Mutating a minibinder against a bacterial nucleotidyltransferase substrate binding protein

The target was a bacterial nucleotidyltransferase substrate binding protein of the TIGR01987 family.

Target sequence: MKDLRLILWEIDKHLQRLLYAKEKIESWGELSPDFLKDNEKVETIDSFVLRFSKMQDSMGEKLFPQTLSSLGEEVRNKPFIDILNRLEQLELLDAKEWKKLRELRNLLTHTYPWEEEELIDNLREALKASERLKEIYEKFKEYLAKRGLPER

Starting binder sequence: MENLTRNERIFIILEKSWKALWQIAMKLTDIVDDDDDDDDEENREIWFIVLKLLSIKADIQRLMRKIVKQQ

A model of the two together, with the target as the first chain:
Amino acid sequence: MKDLRLILWEIDKHLQRLLYAKEKIESWGELSPDFLKDNEKVETIDSFVLRFSKMQDSMGEKLFPQTLSSLGEEVRNKPFIDILNRLEQLELLDAKEWKKLRELRNLLTHTYPWEEEELIDNLREALKASERLKEIYEKFKEYLAKRGLPER
Amino acid sequence: MENLTRNERIFIILEKSWKALWQIAMKLTDIVDDDDDDDDEENREIWFIVLKLLSIKADIQRLMRKIVKQQ
């Protein structure tokens, strides 16, 4: 379970930087398309989106299968949807909610710059969703900790 | 399209760069984040490069918007 320790450490880093960028964005006041004309604000928004994406990637690609593997379940060659459904059965997440998080991540990374209102609307949703992402992650950490994982 | 306007040629290059810079930033971030030594000077230098790439990406994004809105 040393791999699990490194996975959690990685995701903790993503979360720390995600929240830092989120707090900066929230300090600017009400979200506005005018923020997209300010390069420093765009850089901060891109940093948030990058960490929003990376945290989800690390959770889905590493934490989710490793959580099941740590319980003795076979995860190699298992389709991601089966991993997700199993975690939902364990009450660690809501599969629909996870899919919406991934969709929002995709919207943020593929919206063209001239679609300013859509980008800002998606960013507003992503700022809210980042709290849910944090809560899901903390639930995984609590679940593992109650089972003595990761091992000391 | 045998003859593209100057703005169309510029936009095509900018769009490719805009997408590529995002992917490069994502890949460099993976490499830095896979290393468990946050105090490593090299990792800090690589992370600084990622921030510079995002700054350039923001410049490109602004110019792309300007070109599209002028048409």

All structures and effects on binding described here were computed predictions, not measurements.

1. A58E/D59S/R65H ranked far lower than the starting design, which remained the baseline. On the binder's second helix, A58 had rested against target N39 and V42, and D59 had hydrogen-bonded to N39. Binder R65 had linked the backbone of target L36 to the carboxylate of E116. The candidate could not be placed reliably on the target, and no single mutation could be blamed.

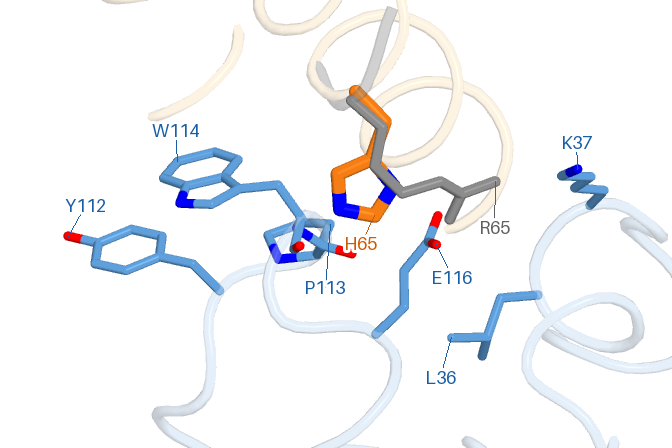
R65H laid onto the earlier design's pose, with the old side chain gray, the new one orange, and target residues including L36, P113 and E116 blue. Only one of the repeated predictions is pictured each time, with dashes for its possible hydrogen bonds; some don't hold up in repeat predictions, and the text doesn't count them.

2. For F11R/E15R/W22Y, on the first helix, the predicted effect was strongly negative. Binder F11 had lain against target W114, E15 had hydrogen-bonded to Y112, and W22 had covered D46, V49, L50 and T109. No dependable binding mode emerged, possibly because these largely nonpolar patches suited the more polar set of side chains poorly.

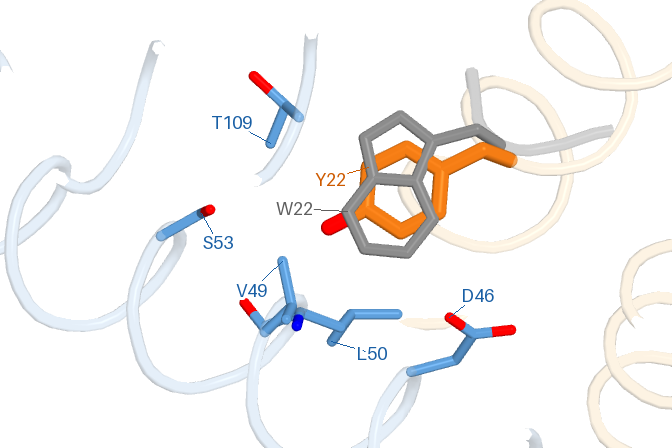
W22Y with target D46, V49, L50, S53 and T109.

3. V32A ranked higher and became the baseline. Valine and alanine alike, late in the first helix, only grazed target K13. Elsewhere, binder E15 and D38 lost their packing against target Y112 and W9, and binder S55 lost its hydrogen bond to E43. These changes did not explain the gain.

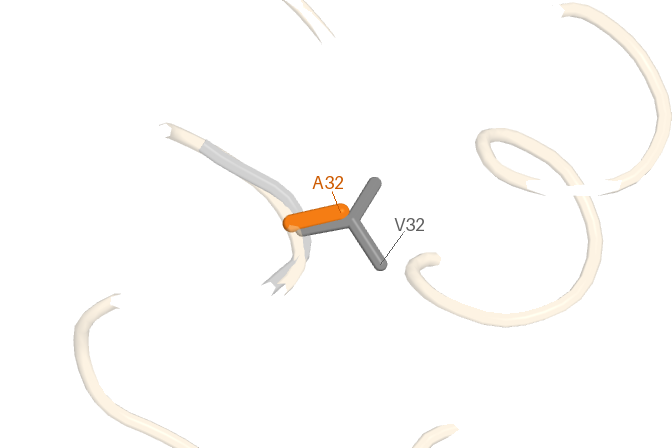
V32A, with no target residue near enough to be drawn.

4. D36E left the ranking essentially unchanged and was not kept. The aspartate, in the loop between the binder's helices, had only brushed target W9, and the glutamate found no lasting partner. There was apparently little contact to lose.

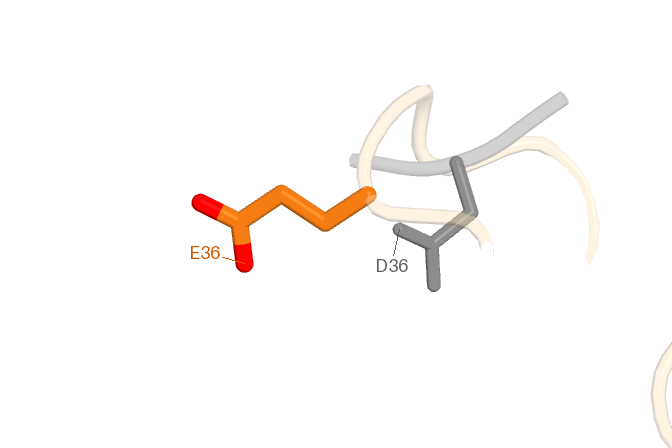
D36E, with no target residue within drawing range.

5. The predicted effect of D35N/Q61A was positive, and both mutations were carried forward. Binder N35 lightly touched target W9, whereas the loop's aspartate had lacked a steady contact. On the second helix, A61 met target P113 as glutamine had, suggesting that a methyl group sufficed. Binder E15 and K19 also gained contacts with target Y112.

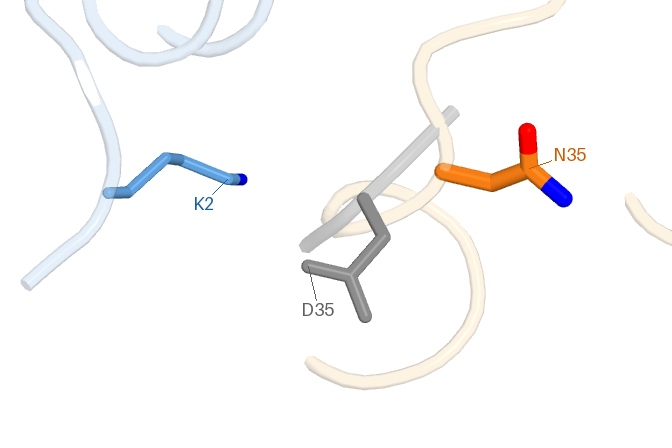
D35N with target K2.

6. D36N ranked level with the baseline and was set aside. The neutral amide settled against target L6 and W9, which the aspartate had only skimmed, but the closer contact brought no predicted benefit.

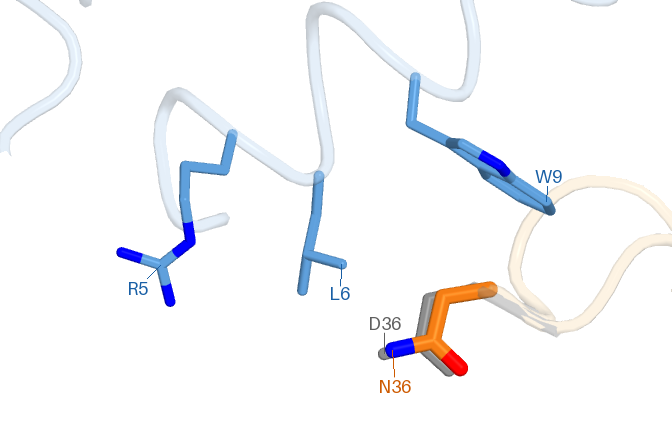
D36N with target R5, L6 and W9.

7. D36Q/M64Y ranked far lower. Binder Q36 lay more closely against target L6 and W9, while Y64, on the second helix, retained methionine's partners P113 and W114. Binder R65 lost its packing against target W114, as did D30 against K54. A rigid ring may have fitted less well than flexible methionine, although neither mutation was tested alone.

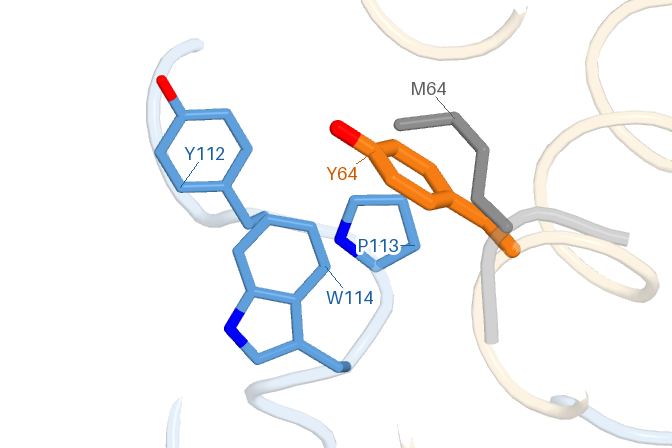
M64Y with target Y112, P113 and W114.

8. E15L/D36E/D59S ranked higher, giving a new baseline. Binder L15 gave up glutamate's hydrogen bond to target Y112 but stayed against that residue, while K19 lost contact with it. Binder E36 leaned on target L6, and S59 preserved the hydrogen bond to N39 without a charge. Leucine plausibly suited the aromatic surface, but the gain belonged to the combination.

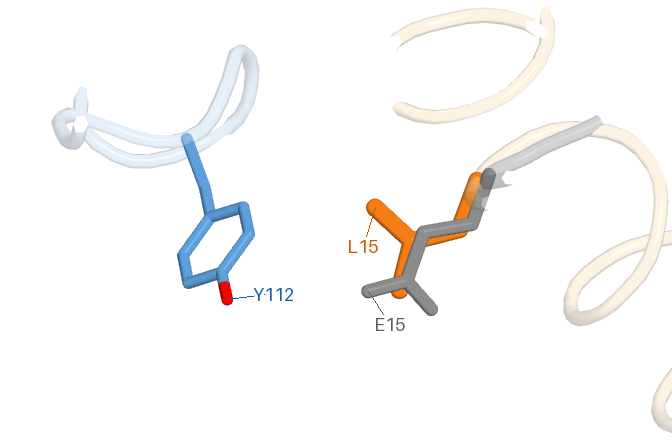
E15L with target Y112.

9. The predicted effect of W47L/S59T, on the second helix, was neutral, and the baseline stood. Binder L47 scarcely reached target R17 and R51, against which tryptophan had rested, and T59 maintained the hydrogen bond to N39. A new salt bridge from binder D33 to target R17 may have offset the lost packing.

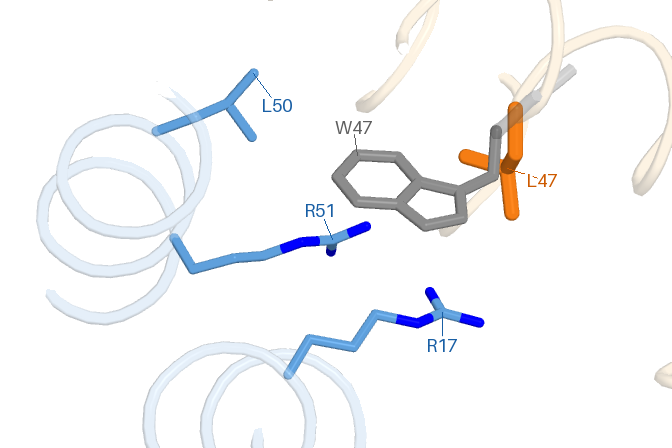
W47L with target R17, L50 and R51.

10. W22F/K57L had a strongly negative predicted effect, and no credible complex was obtained. Both original residues had converged on target D46: W22 lay across it and the neighbouring V49, L50 and T109, while K57 paired with its charge. Shrinking the ring and removing the counter-charge together probably undermined this patch.

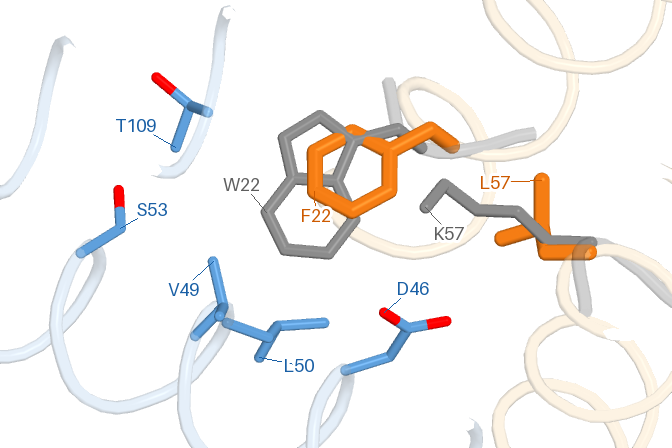
W22F/K57L with target D46, V49, L50, S53 and T109.

11. K57R/A61F/R65L ranked lower. Binder R57 kept the salt bridge to target D46, and F61 reached beyond P113 to L36, V42 and L119. Binder L65 still touched target W114 and E116, but lacked arginine's salt bridge to E116 and hydrogen bond to the L36 backbone. The added nonpolar contact seemingly did not compensate for those polar links.

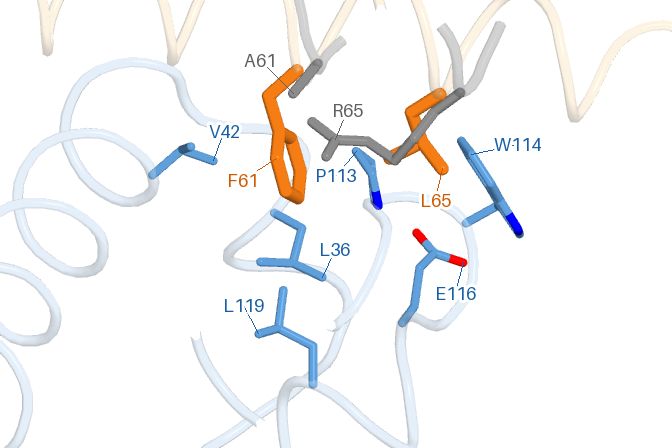
A61F/R65L with target L36, V42, P113, W114, E116 and L119.

12. For F11Y, the predicted effect was negative. Tyrosine lay against target W114 as phenylalanine had, and binder E36 and D38 even gained salt bridges to target R5 and K13. The contacts offered no clear cause, though the added hydroxyl may have been costly to remove from water.

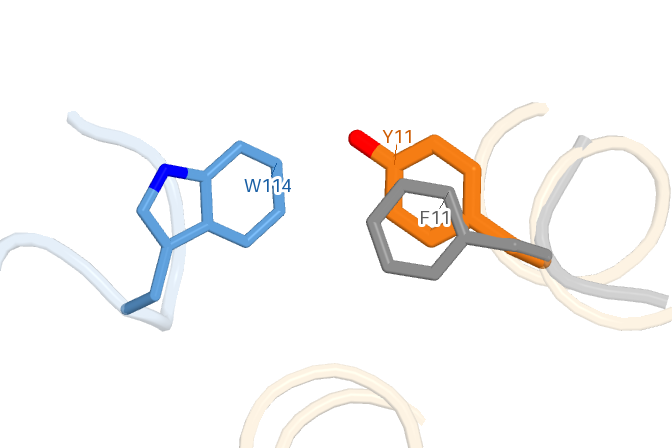
F11Y with target W114.

13. L51A/L54F/M64K ranked far below the baseline. Along the second helix, L51 had skirted target E43 and S47, L54 had rested on D46 and S47, and M64 had covered P113 and W114. The candidate's placement was too uncertain to assign new contacts. A charge beside the proline and indole rings was one possible cause, inseparable from the other changes.

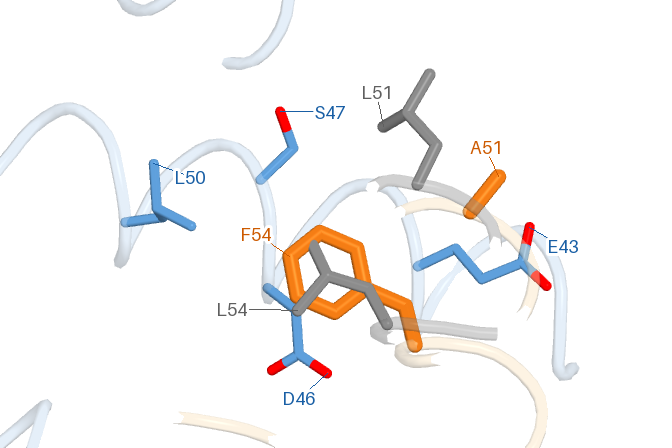
L51A/L54F with target E43, D46, S47 and L50.

14. The predicted effect of F11Y/D30W/A32Q was strongly negative. Binder Y11 stayed on target W114, W30 forfeited aspartate's salt bridge to target K54, and Q32 made only glancing contact with R17 and R51. Binder D33 also lost its pairing with target R51 and approached the like-charged E10. These electrostatic changes may have compounded the penalty seen with F11Y alone.

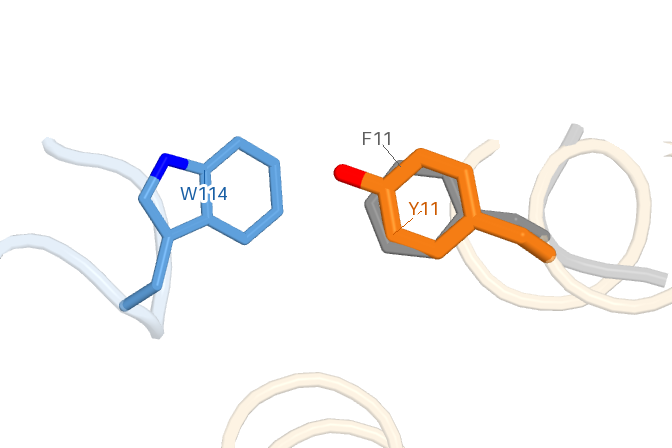
F11Y beside target W114.

15. A58M/A61R/V68D ranked far lower. The larger M58 and R61 reached only the target residues that the alanines had already met, namely N39, V42 and P113. Near the binder's end, D68 largely lost valine's contact with target W114, and binder W18 no longer rested on Y112. Crowding and a carboxylate beside the indole could both have contributed.

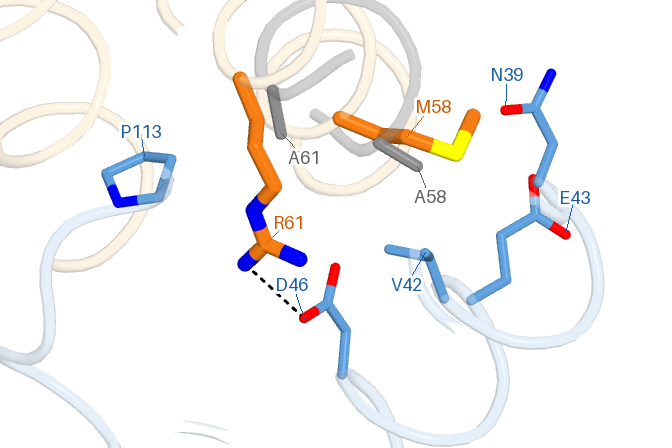
A58M/A61R with target N39, V42, E43, D46 and P113.

16. D33A/W47E/R62K ranked higher and was adopted as the baseline. Binder A33 surrendered aspartate's salt bridges to target K13 and R51 and settled against E10. Binder E47 replaced tryptophan's packing with salt bridges to target K13 and R17, while K62 lost arginine's hydrogen bond to the target K37 backbone. In effect, an acid moved between the binder's helices, perhaps meeting the basic patch from a better position.

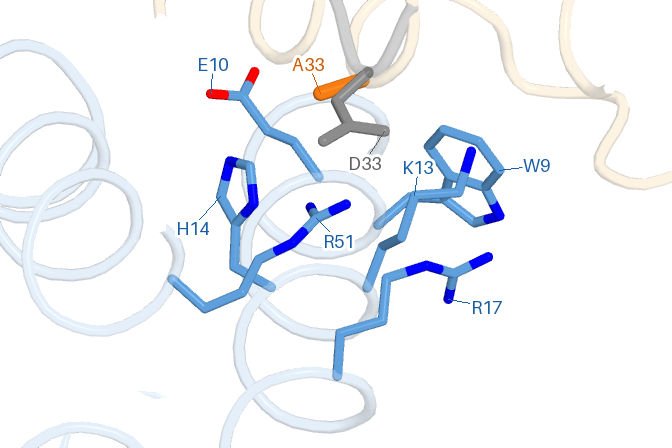
D33A with target W9, E10, K13, H14, R17 and R51.

17. E36Y/L54F/K62D ranked about the same and was not retained. Binder Y36 exchanged a salt bridge to target R5 for contact with K13, F54 added L50 to leucine's partners, and D62 only brushed N39. Binder E47 gained a salt bridge to target R51, but S59 lost its hydrogen bond to N39. Gains and losses appeared to cancel.

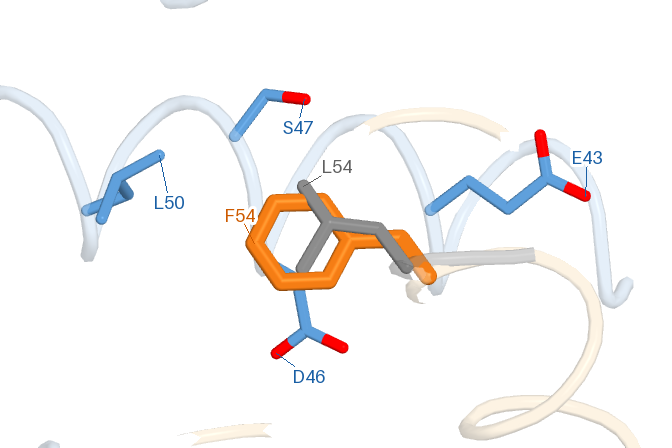
L54F with target E43, D46, S47 and L50.

The best design overall was candidate 16, which carried E15L/V32A/D33A/D35N/D36E/W47E/D59S/Q61A/R62K. It ranked far higher than the starting design, and its interface was predicted with confidence.

Final binder sequence: MENLTRNERIFIILLKSWKALWQIAMKLTDIAADNEDDDDEENREIEFIVLKLLSIKASIAKLMRKIVKQQ

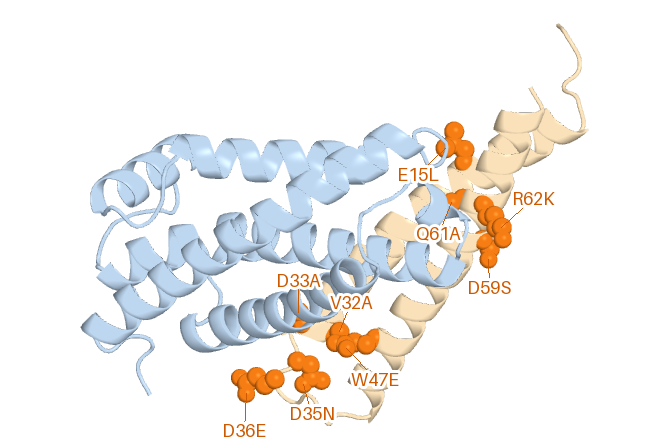
The whole final complex, with the target pale blue, the binder pale orange and the side chains that differ from the start as orange spheres.

The predictions favored nonpolar cover for the target's Y112, P113 and W114 loop, supplied by binder F11, L15, W18, A61, M64 and V68. On the adjoining surface, they favored designs that kept the large binder W22 over target V49, L50 and T109, the small A58 against N39 and V42, and a hydrophobic residue at binder position 54.

Around this packing, the favored design paired opposite charges. Binder D30 met target K54, K57 met D46, and R65 and K69 met E116, while the binder's acidic E36, D38 and E47 served the target's R5, K13 and R17 patch. Binder position 36 tolerated several side chains, and position 59 accepted small hydrogen-bonding ones.

The clearest change to avoid was tyrosine at binder position 11, which ranked lower on its own. On the weaker evidence of combined mutations, the predictions also disfavored replacing W22 or M64, enlarging A58 or A61, placing charges against target W114, and removing the salt bridges of binder D30, K57 or R65.